Researcher: The target is a heavy-metal-associated domain-containing protein from Bacteroidota.

Target sequence: MVKVFKTDVAYTEKAKHIVHHLLQKYPYLCINFDLEDEDKIMRIEGTFFKAADIIHCLKEQGHCCVDLPIDLE

Starting minibinder sequence: SAERRIRELAEKMAEKLGGENVEKILNFARRAYVLLKQKMRLFMEGLTQSEEFRRISREFYRLMEEVREETGLVEEHFLEIFAVLREIIEEEAQ

Backbone model:
């Protein structure tokens, strides 16, 4: 499963820090940013997570994050 | 030692579930420790988009599903296991 989030993360070093932080809680996920996208997309591949918990984690890091529904795989 | 702490962790988790399945939880924790070390290394090398990173992540998930079915471990148990494993690995890296 792939879940996509719109974020306000602006640069690579912060994105790396956030990925590192999330992997401490969710070591079984694959988490990557696409900062070239205007929406500063975060993609999470895997299961055993709640979107609300991910959004909360980014808030703790000082960033906004919203769930983007995927209509078509 | 890492092995002693991993065994203590597995015994604690088994106690929460009625005292059975210590060896299944221990086997999971040992294997998860190895995979977590590999993922942390690949992360530090910037290889989070690599096929190796994805493959290790899928193997980690498969192990979680297996032990969950065998033992009844739930999310809060996994989070505690991962926190302890991360602690061990970070201490070793210092």
């Amino acid at each position: 499963m792939v879940k996509v989030f719109k974020t306000d993360v602006a640069y690579t070093e912060k994105a790396k820090h956030i990925v590192h932080h999330l992997l401490q809680k969710y070591p079984y996920l694959c988490i990557n940013f696409d900062l070239e996208d205007e929406d500063k997309i975060m993609r999470i591949e895997g299961t055993f997570f709640k979107a609300a918990d991910i959004i909360h984690c980014l808030k703790e890091q000082g960033h906004c994050c919203v769930d983007l529904p995927i209509d078509l795989e | 030692s890492a092995e002693r702490r991993i065994r203590e962790l597995a015994e604690k988790m088994a106690e929460k579930l009625g005292g059975e399945n210590v060896e299944k939880i221990l086997n999971f924790a040992r294997r998860a420790y190895v995979l977590l070390k590999q993922k942390m290394r690949l992360f530090m090398e910037g290889l989070t988009q690599s096929e190796e990173f994805r493959r290790i992540s899928r193997e980690f998930y498969r192990l979680m599903e297996e032990v969950r079915e065998e033992t009844g471990l739930v999310e809060e148990h996994f989070l505690e296991i991962f926190a302890v494993l991360r602690e061990i690995i970070e201490e070793e890296a210092q």

Modeller: All the structures and effects on binding discussed here are computed predictions, not laboratory measurements.

Researcher: The first trial is S57M. Ser57, in the binder's helix 3, only grazes the target's Tyr28, Leu29 and Cys30. What does methionine do there?

Modeller: It brings a large predicted loss, so the starting design remains the incumbent. The variant has no reliable placement on the target. Serine is small and already close to the target, so a long methionine probably lacks room.

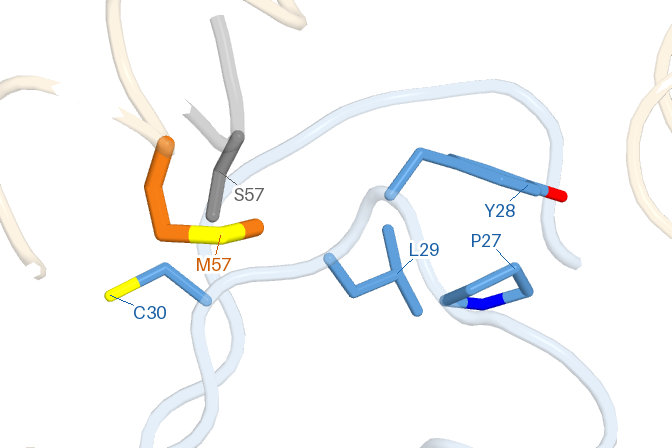
S57M beside target Pro27, Tyr28, Leu29 and Cys30, with the old side chain gray, the new one orange and target residues blue. Dashes in these pictures mark polar contacts in a single prediction; the text counts only contacts that most of the models share.

Researcher: What about F60D? Phe60, also in helix 3, rests against the target's Pro27 and Tyr28.

Modeller: That is a predicted gain, and Asp60 is carried forward. It keeps the Tyr28 contact and gives up Pro27. Some other contacts go, but binder Gln49 gains a hydrogen bond to the backbone of target Ile31, binder Arg58 a salt bridge with target Glu45, and binder Glu75 a contact with target Phe48. Removing the bulky ring may let the binder settle more favorably.

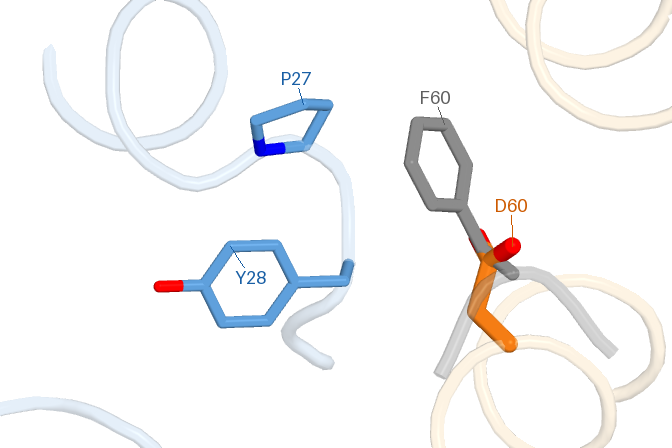
F60D with target Pro27 and Tyr28.

Researcher: Next is S57V+Y61H+L79E. Ser57 skims target residues Tyr28 to Cys30, Tyr61 lies on target Gly46 and Thr47, and Leu79, in helix 4, meets target Tyr26.

Modeller: The variant is a far poorer predicted binder and is set aside. No dependable bound arrangement emerges. Branched valine may crowd position 57, or glutamate may be costly to bury at 79, but the three effects cannot be separated.

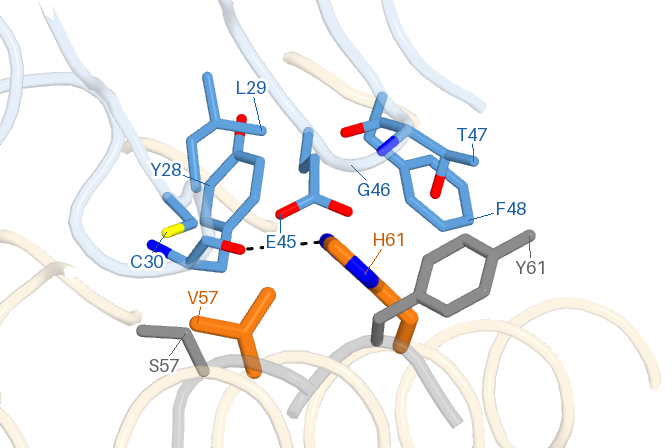
Y61H and S57V near target Tyr28 to Cys30 and Glu45 to Phe48.

Researcher: How does L36R fare? Leu36, in the binder's helix 2, touches the target's Pro27.

Modeller: The predicted loss is large, and leucine stays. The complex is too uncertain for its contacts to be read. Plausibly, a long, charged arginine is hard to accommodate beside the nonpolar proline ring.

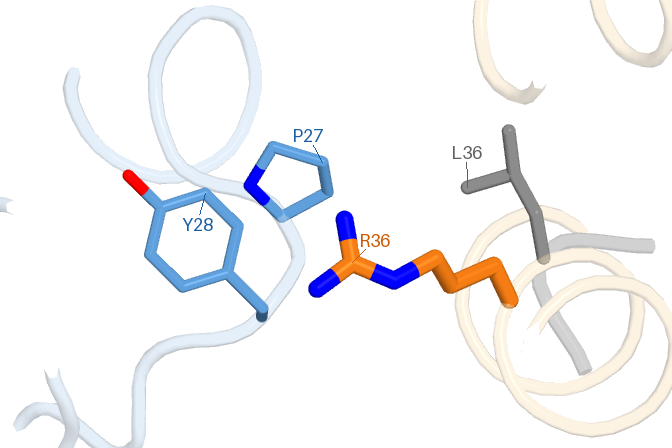
L36R with target Pro27 and Tyr28.

Researcher: And K39M+S57F+F78I? Lys39, in helix 2, hydrogen-bonds to the backbone of target Pro27. Ser57 still brushes target Tyr28 to Cys30, and Phe78, in helix 4, leans on target Phe48.

Modeller: Together they give a large predicted loss, with no convincing docked position, and none is kept. Methionine cannot donate lysine's hydrogen bond, phenylalanine is far bulkier than serine, and isoleucine removes an aromatic ring. Any of these could contribute.

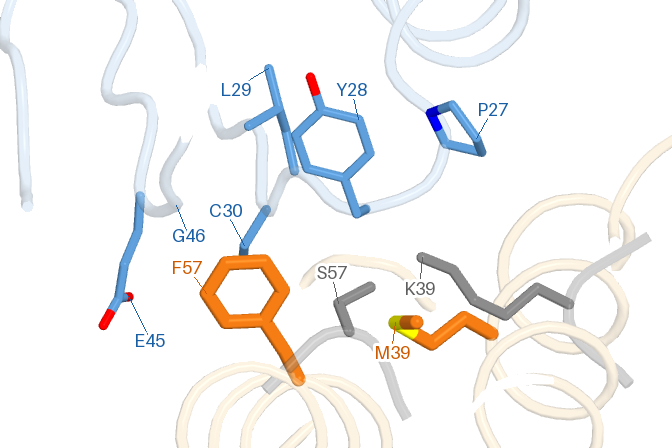
S57F and K39M near target Pro27 to Cys30, Glu45 and Gly46.

Researcher: R68A changes an arginine in helix 3 that lies against the target's Phe48. What follows?

Modeller: A much better predicted binder, which becomes the incumbent. Ala68 still touches Phe48, although binder Glu65 no longer does. A methyl group seems sufficient here, perhaps because it meets the ring without bringing along a flexible, charged chain. Alanine also favors a helix.

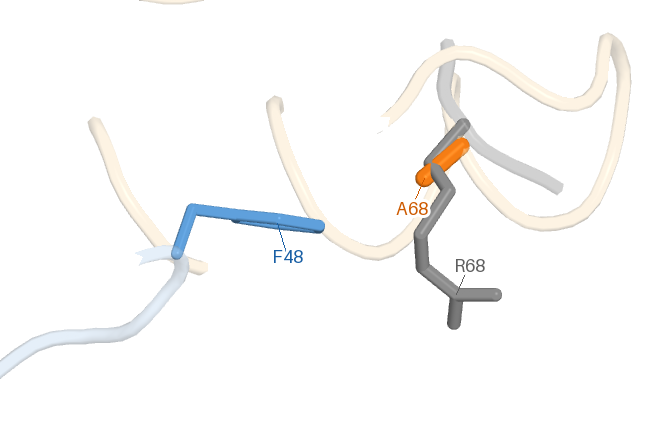
R68A with target Phe48.

Researcher: Then Y61N, replacing the helix 3 tyrosine that covers the target's Gly46 and Thr47.

Modeller: Predicted binding is about the same, so the incumbent keeps tyrosine. Asn61 touches Gly46 and hydrogen-bonds to the Thr47 side chain and to the target backbone at Tyr28 and Thr47. These polar contacts may roughly repay the loss of the ring.

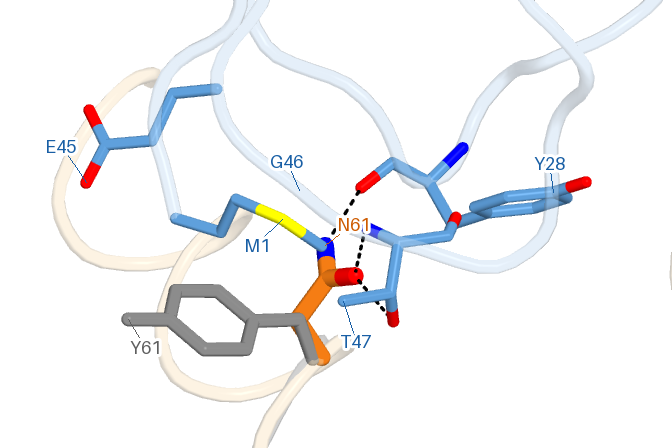
Y61N near target Tyr28, Glu45, Gly46 and Thr47.

Researcher: What happens with F78D, where the binder's Phe78 meets the target's Phe48?

Modeller: There is a large predicted loss, and Phe78 is retained. The binder no longer finds a well-defined position. The likely cause is that a short, charged aspartate cannot cover the target's ring and is costly to withdraw from water.

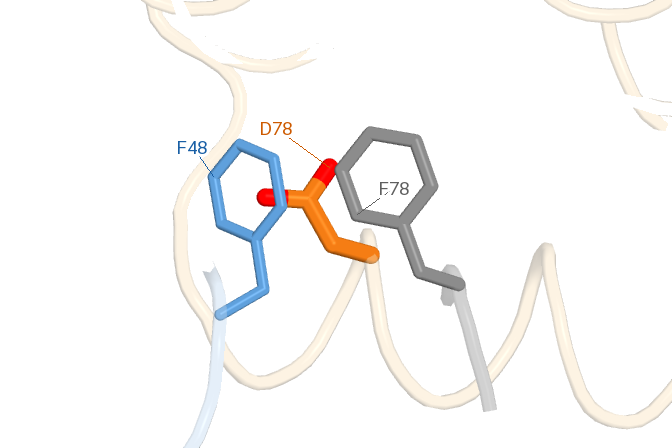
F78D with target Phe48.

Researcher: Now K39I. In the incumbent, Lys39 hydrogen-bonds to the target backbone at both Pro27 and Leu29.

Modeller: This is a poorer predicted binder, so lysine stays. Ile39 rests on Pro27, but its side chain cannot form hydrogen bonds. That suggests nonpolar contact does not replace an amino group offered to the target's backbone carbonyls.

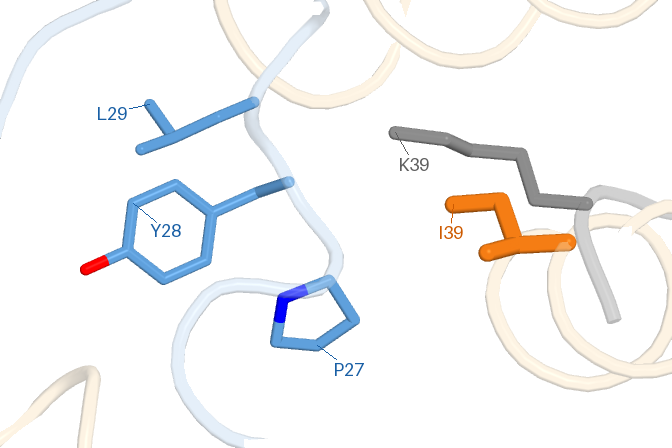
K39I with target Pro27, Tyr28 and Leu29.

Researcher: What of S57A? The binder's Ser57 now sits against the target's Cys30.

Modeller: It gives a predicted loss and is not adopted. Ala57 makes only glancing contact with target Tyr28 and Cys30, and binder Lys39 loses its bond to the backbone of target Leu29. Crowding cannot explain a loss with a smaller residue, so serine's hydroxyl may help the surfaces fit.

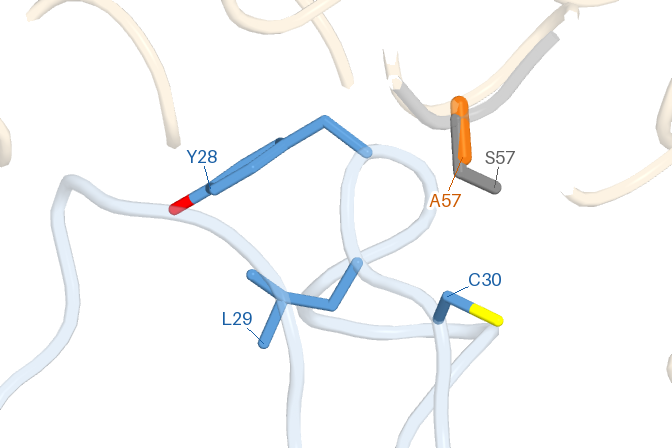
S57A with target Tyr28, Leu29 and Cys30.

Researcher: Consider F53I+E75M+F82I. Phe53, in helix 3, touches target Leu23. In helix 4, Glu75 lies against target Phe48 and Phe49 and forms a salt bridge with Lys50, though it is near the target's like-charged Asp53. Binder Phe82 covers target Pro27 and Tyr28.

Modeller: The combination is a far poorer predicted binder, and the incumbent stands. No trustworthy complex is modelled. Losing aromatic surface and the salt bridge may outweigh any relief of repulsion, but no single substitution can be blamed.

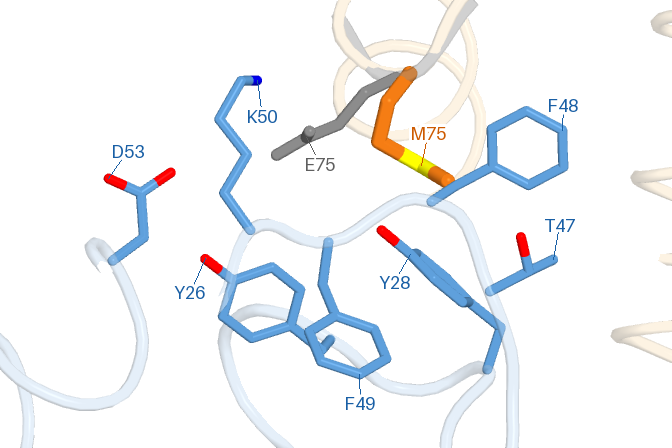
E75M, with the variant laid onto the earlier design's pose, near target Phe48, Phe49, Lys50 and Asp53.

Researcher: How about R86Q? Arg86, in helix 4, touches the target's Gln24 and hydrogen-bonds to its side chain and backbone.

Modeller: Predicted binding hardly moves, and arginine remains. Gln86 touches target Pro27 instead, while binder Arg58 loses its packing against target Glu45. The bonds to Gln24 appear dispensable, perhaps because water can serve as well.

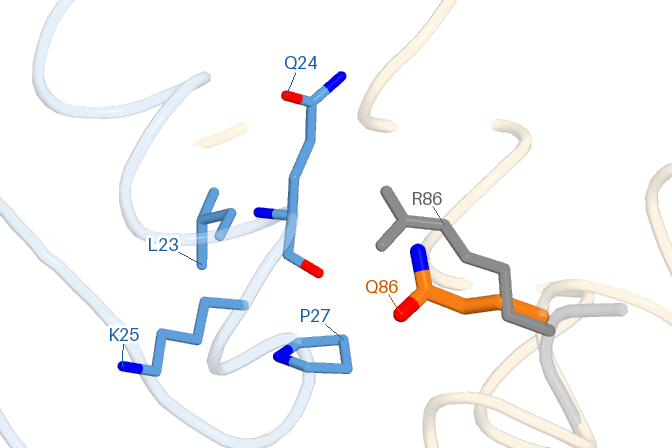
R86Q near target Leu23, Gln24, Lys25 and Pro27.

Researcher: K39R exchanges the binder lysine that bonds to the backbone of target Pro27 and Leu29. How does arginine compare?

Modeller: It produces a large predicted loss and is dropped. Arg39 keeps the bond to Pro27, misses Leu29 and lies on target Tyr28, which binder Asp60 stops touching. New contacts with target Glu45 and Thr47 do not compensate. With charge unchanged, the broader guanidinium group probably fits this site less well than lysine's compact tip.

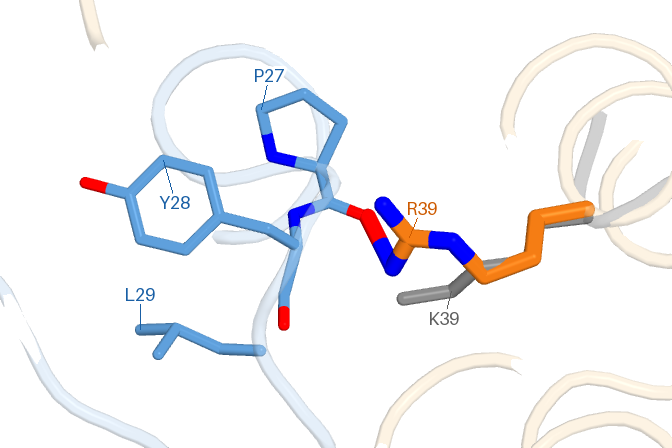
K39R with target Pro27, Tyr28 and Leu29.

Researcher: Next comes F43E+D60E+Y61N. Phe43, in helix 2, contacts target His20 and Leu23. Asp60 touches target Tyr28, and Tyr61 lies on target Gly46 and Thr47.

Modeller: The result is a predicted gain, and all three enter the incumbent. Glu43 keeps both contacts and adds a hydrogen bond to His20. Glu60 only brushes target Pro27 and Tyr28, while Asn61 touches Gly46 and bonds to the backbone and side chain of Thr47. Binder Leu36, Thr48 and Arg86 give up some contact. The His20 bond is a plausible contributor, and Y61N alone was neutral, but the gain belongs to the set.

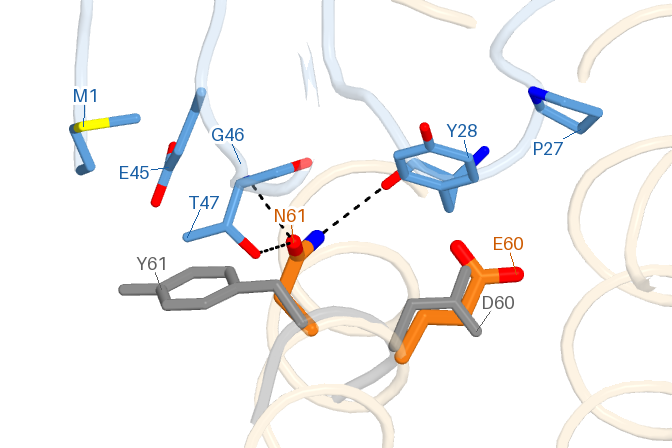
Y61N and D60E near target Pro27, Tyr28, Gly46 and Thr47.

Researcher: What does L79K do? The binder's Leu79 lies against the target's Tyr26 and Tyr28.

Modeller: It makes little predicted difference, so Leu79 stays. Lys79 touches both rings and hydrogen-bonds to Tyr26, and binder Thr48 picks up target Val19. Lysine's hydrocarbon stem seems able to stand in for leucine.

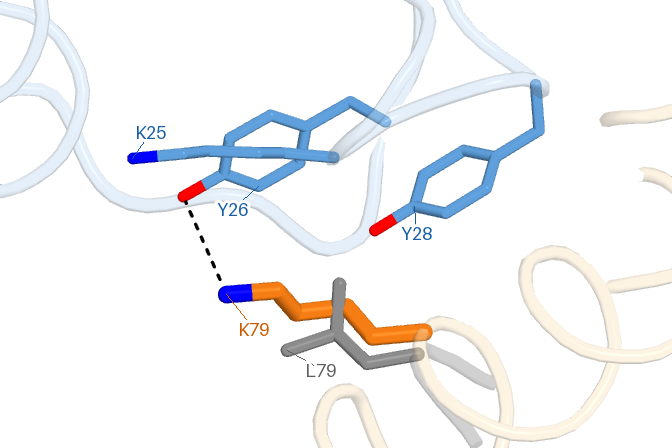
L79K with target Lys25, Tyr26 and Tyr28.

Researcher: And Q49W? Gln49, in the loop before helix 3, hydrogen-bonds to the backbone of target Ile31, and both touches and bonds to target Asn32.

Modeller: The two designs are about level as predicted binders, and glutamine is kept. Trp49 loses those bonds and scarcely reaches Asn32. The contacts do not explain why this costs so little.

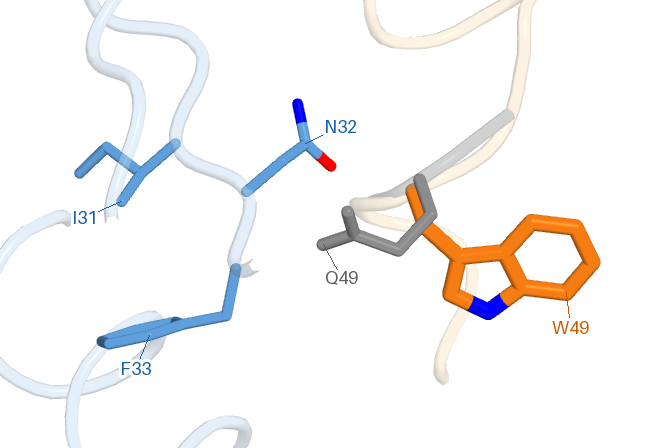
Q49W with target Ile31, Asn32 and Phe33.

Researcher: In R54K, the old helix 3 arginine rests on the target's Cys30. What is the outcome?

Modeller: No appreciable predicted gain or loss, leaving Arg54 in place. Lys54 has only faint contact with target Cys30 and Asn32, which suggests that close packing here contributes little.

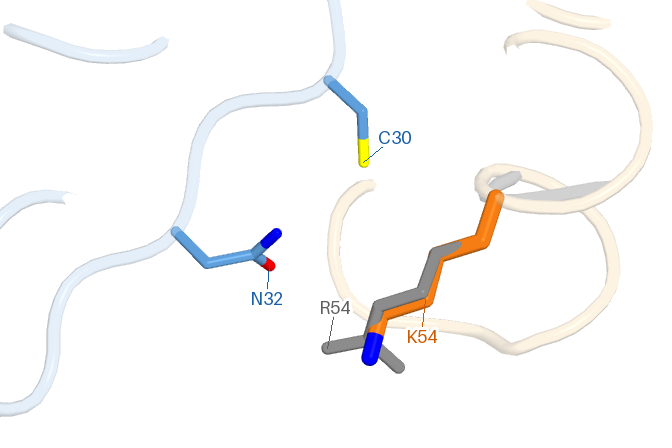
R54K with target Cys30 and Asn32.

Researcher: Take K39M+E43W+M64V. Lys39 bonds to the backbone of target Pro27 and Leu29. Glu43 bonds to target His20 and touches it and Leu23. Met64, in helix 3, spans target Tyr28 and Phe48.

Modeller: That variant is a much poorer predicted binder and goes no further. Met39 merely grazes Pro27, Trp43 covers His20, Leu23 and Pro27 without the hydrogen bond, and Val64 reaches only Phe48. Other contacts shift too. Losing lysine's backbone bonds would fit the other results at 39, though this trial does not isolate that effect.

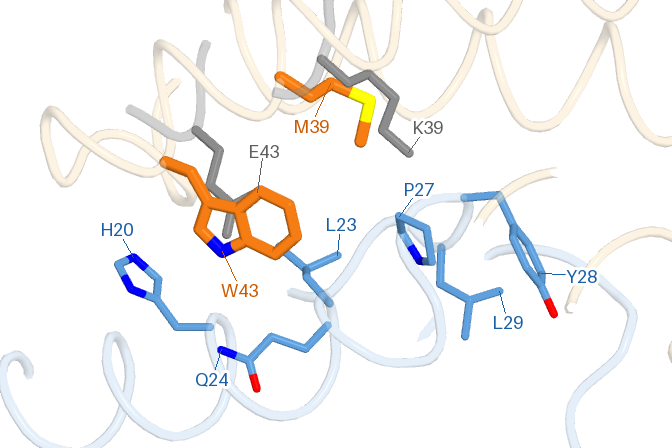
E43W and K39M near target His20, Leu23 and Pro27 to Leu29.

Researcher: What about L73E? Leu73 is in the binder loop between helices 3 and 4 and has no persistent contact with the target.

Modeller: The predicted loss is large, so leucine is retained. Glu73 makes no lasting target contact either. Binder Ala68 leaves target Phe48, Gln49 loses its bond to target Ile31, and Arg58 its packing on target Glu45, while other contacts appear. The effect is presumably indirect: leucine may help hold the helices in position.

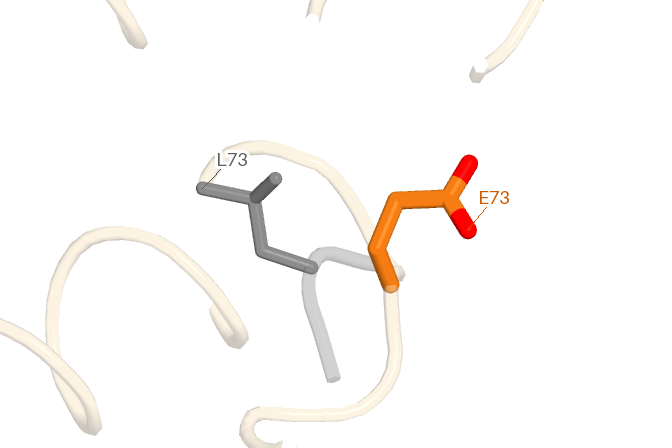
L73E, with the old binder laid onto the new pose and no target residue close enough to be drawn.

Researcher: Which design is best overall?

Modeller: The incumbent carrying F43E+F60E+Y61N+R68A relative to the start. It is a far better predicted binder than the starting design, and its interface is modelled with confidence.

Final sequence: SAERRIRELAEKMAEKLGGENVEKILNFARRAYVLLKQKMRLEMEGLTQSEEFRRISREENRLMEEVAEETGLVEEHFLEIFAVLREIIEEEAQ

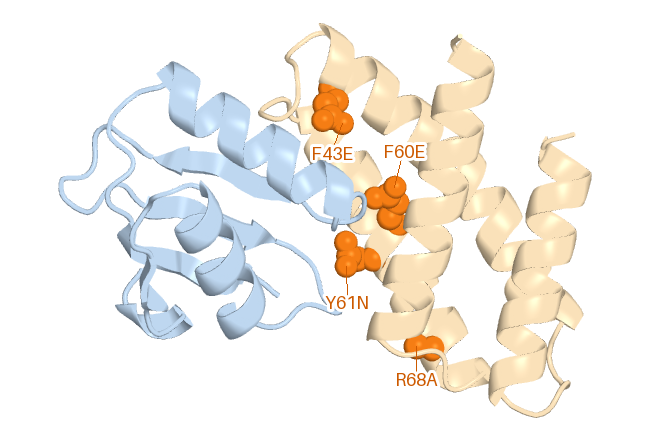
The whole final complex, with the target pale blue, the binder pale orange and side chains that differ from the start as orange spheres.

Researcher: So what does this target want from a binder?

Modeller: The predictions favor a close fit along target Pro27 to Cys30. Binder position 39 is best served by lysine, which bonds to the target backbone, and position 57 by serine. Even arginine at 39 or alanine at 57 brings a predicted loss.

Around target Phe48, they favor nonpolar contact, with an aromatic ring at binder position 78 and a small alanine at 68. Binder Met64, Phe82 and Phe53 extend the packing over target Tyr28, Pro27 and Leu23, and binder Glu75 pairs with target Lys50, though these four were changed only in combinations.

Polar side chains suit other binder sites. An acidic residue is preferred to phenylalanine at 60, while Glu43 and Asn61 offer hydrogen bonds to target His20 and Thr47, without a demonstrated individual benefit. Binder positions 49, 54, 79 and 86 each tolerate the single substitution tried.

The predictions argue against bulk at binder position 57, arginine at 36, aspartate at 78, and glutamate in place of Leu73, which appears to support the interface without steadily touching the target.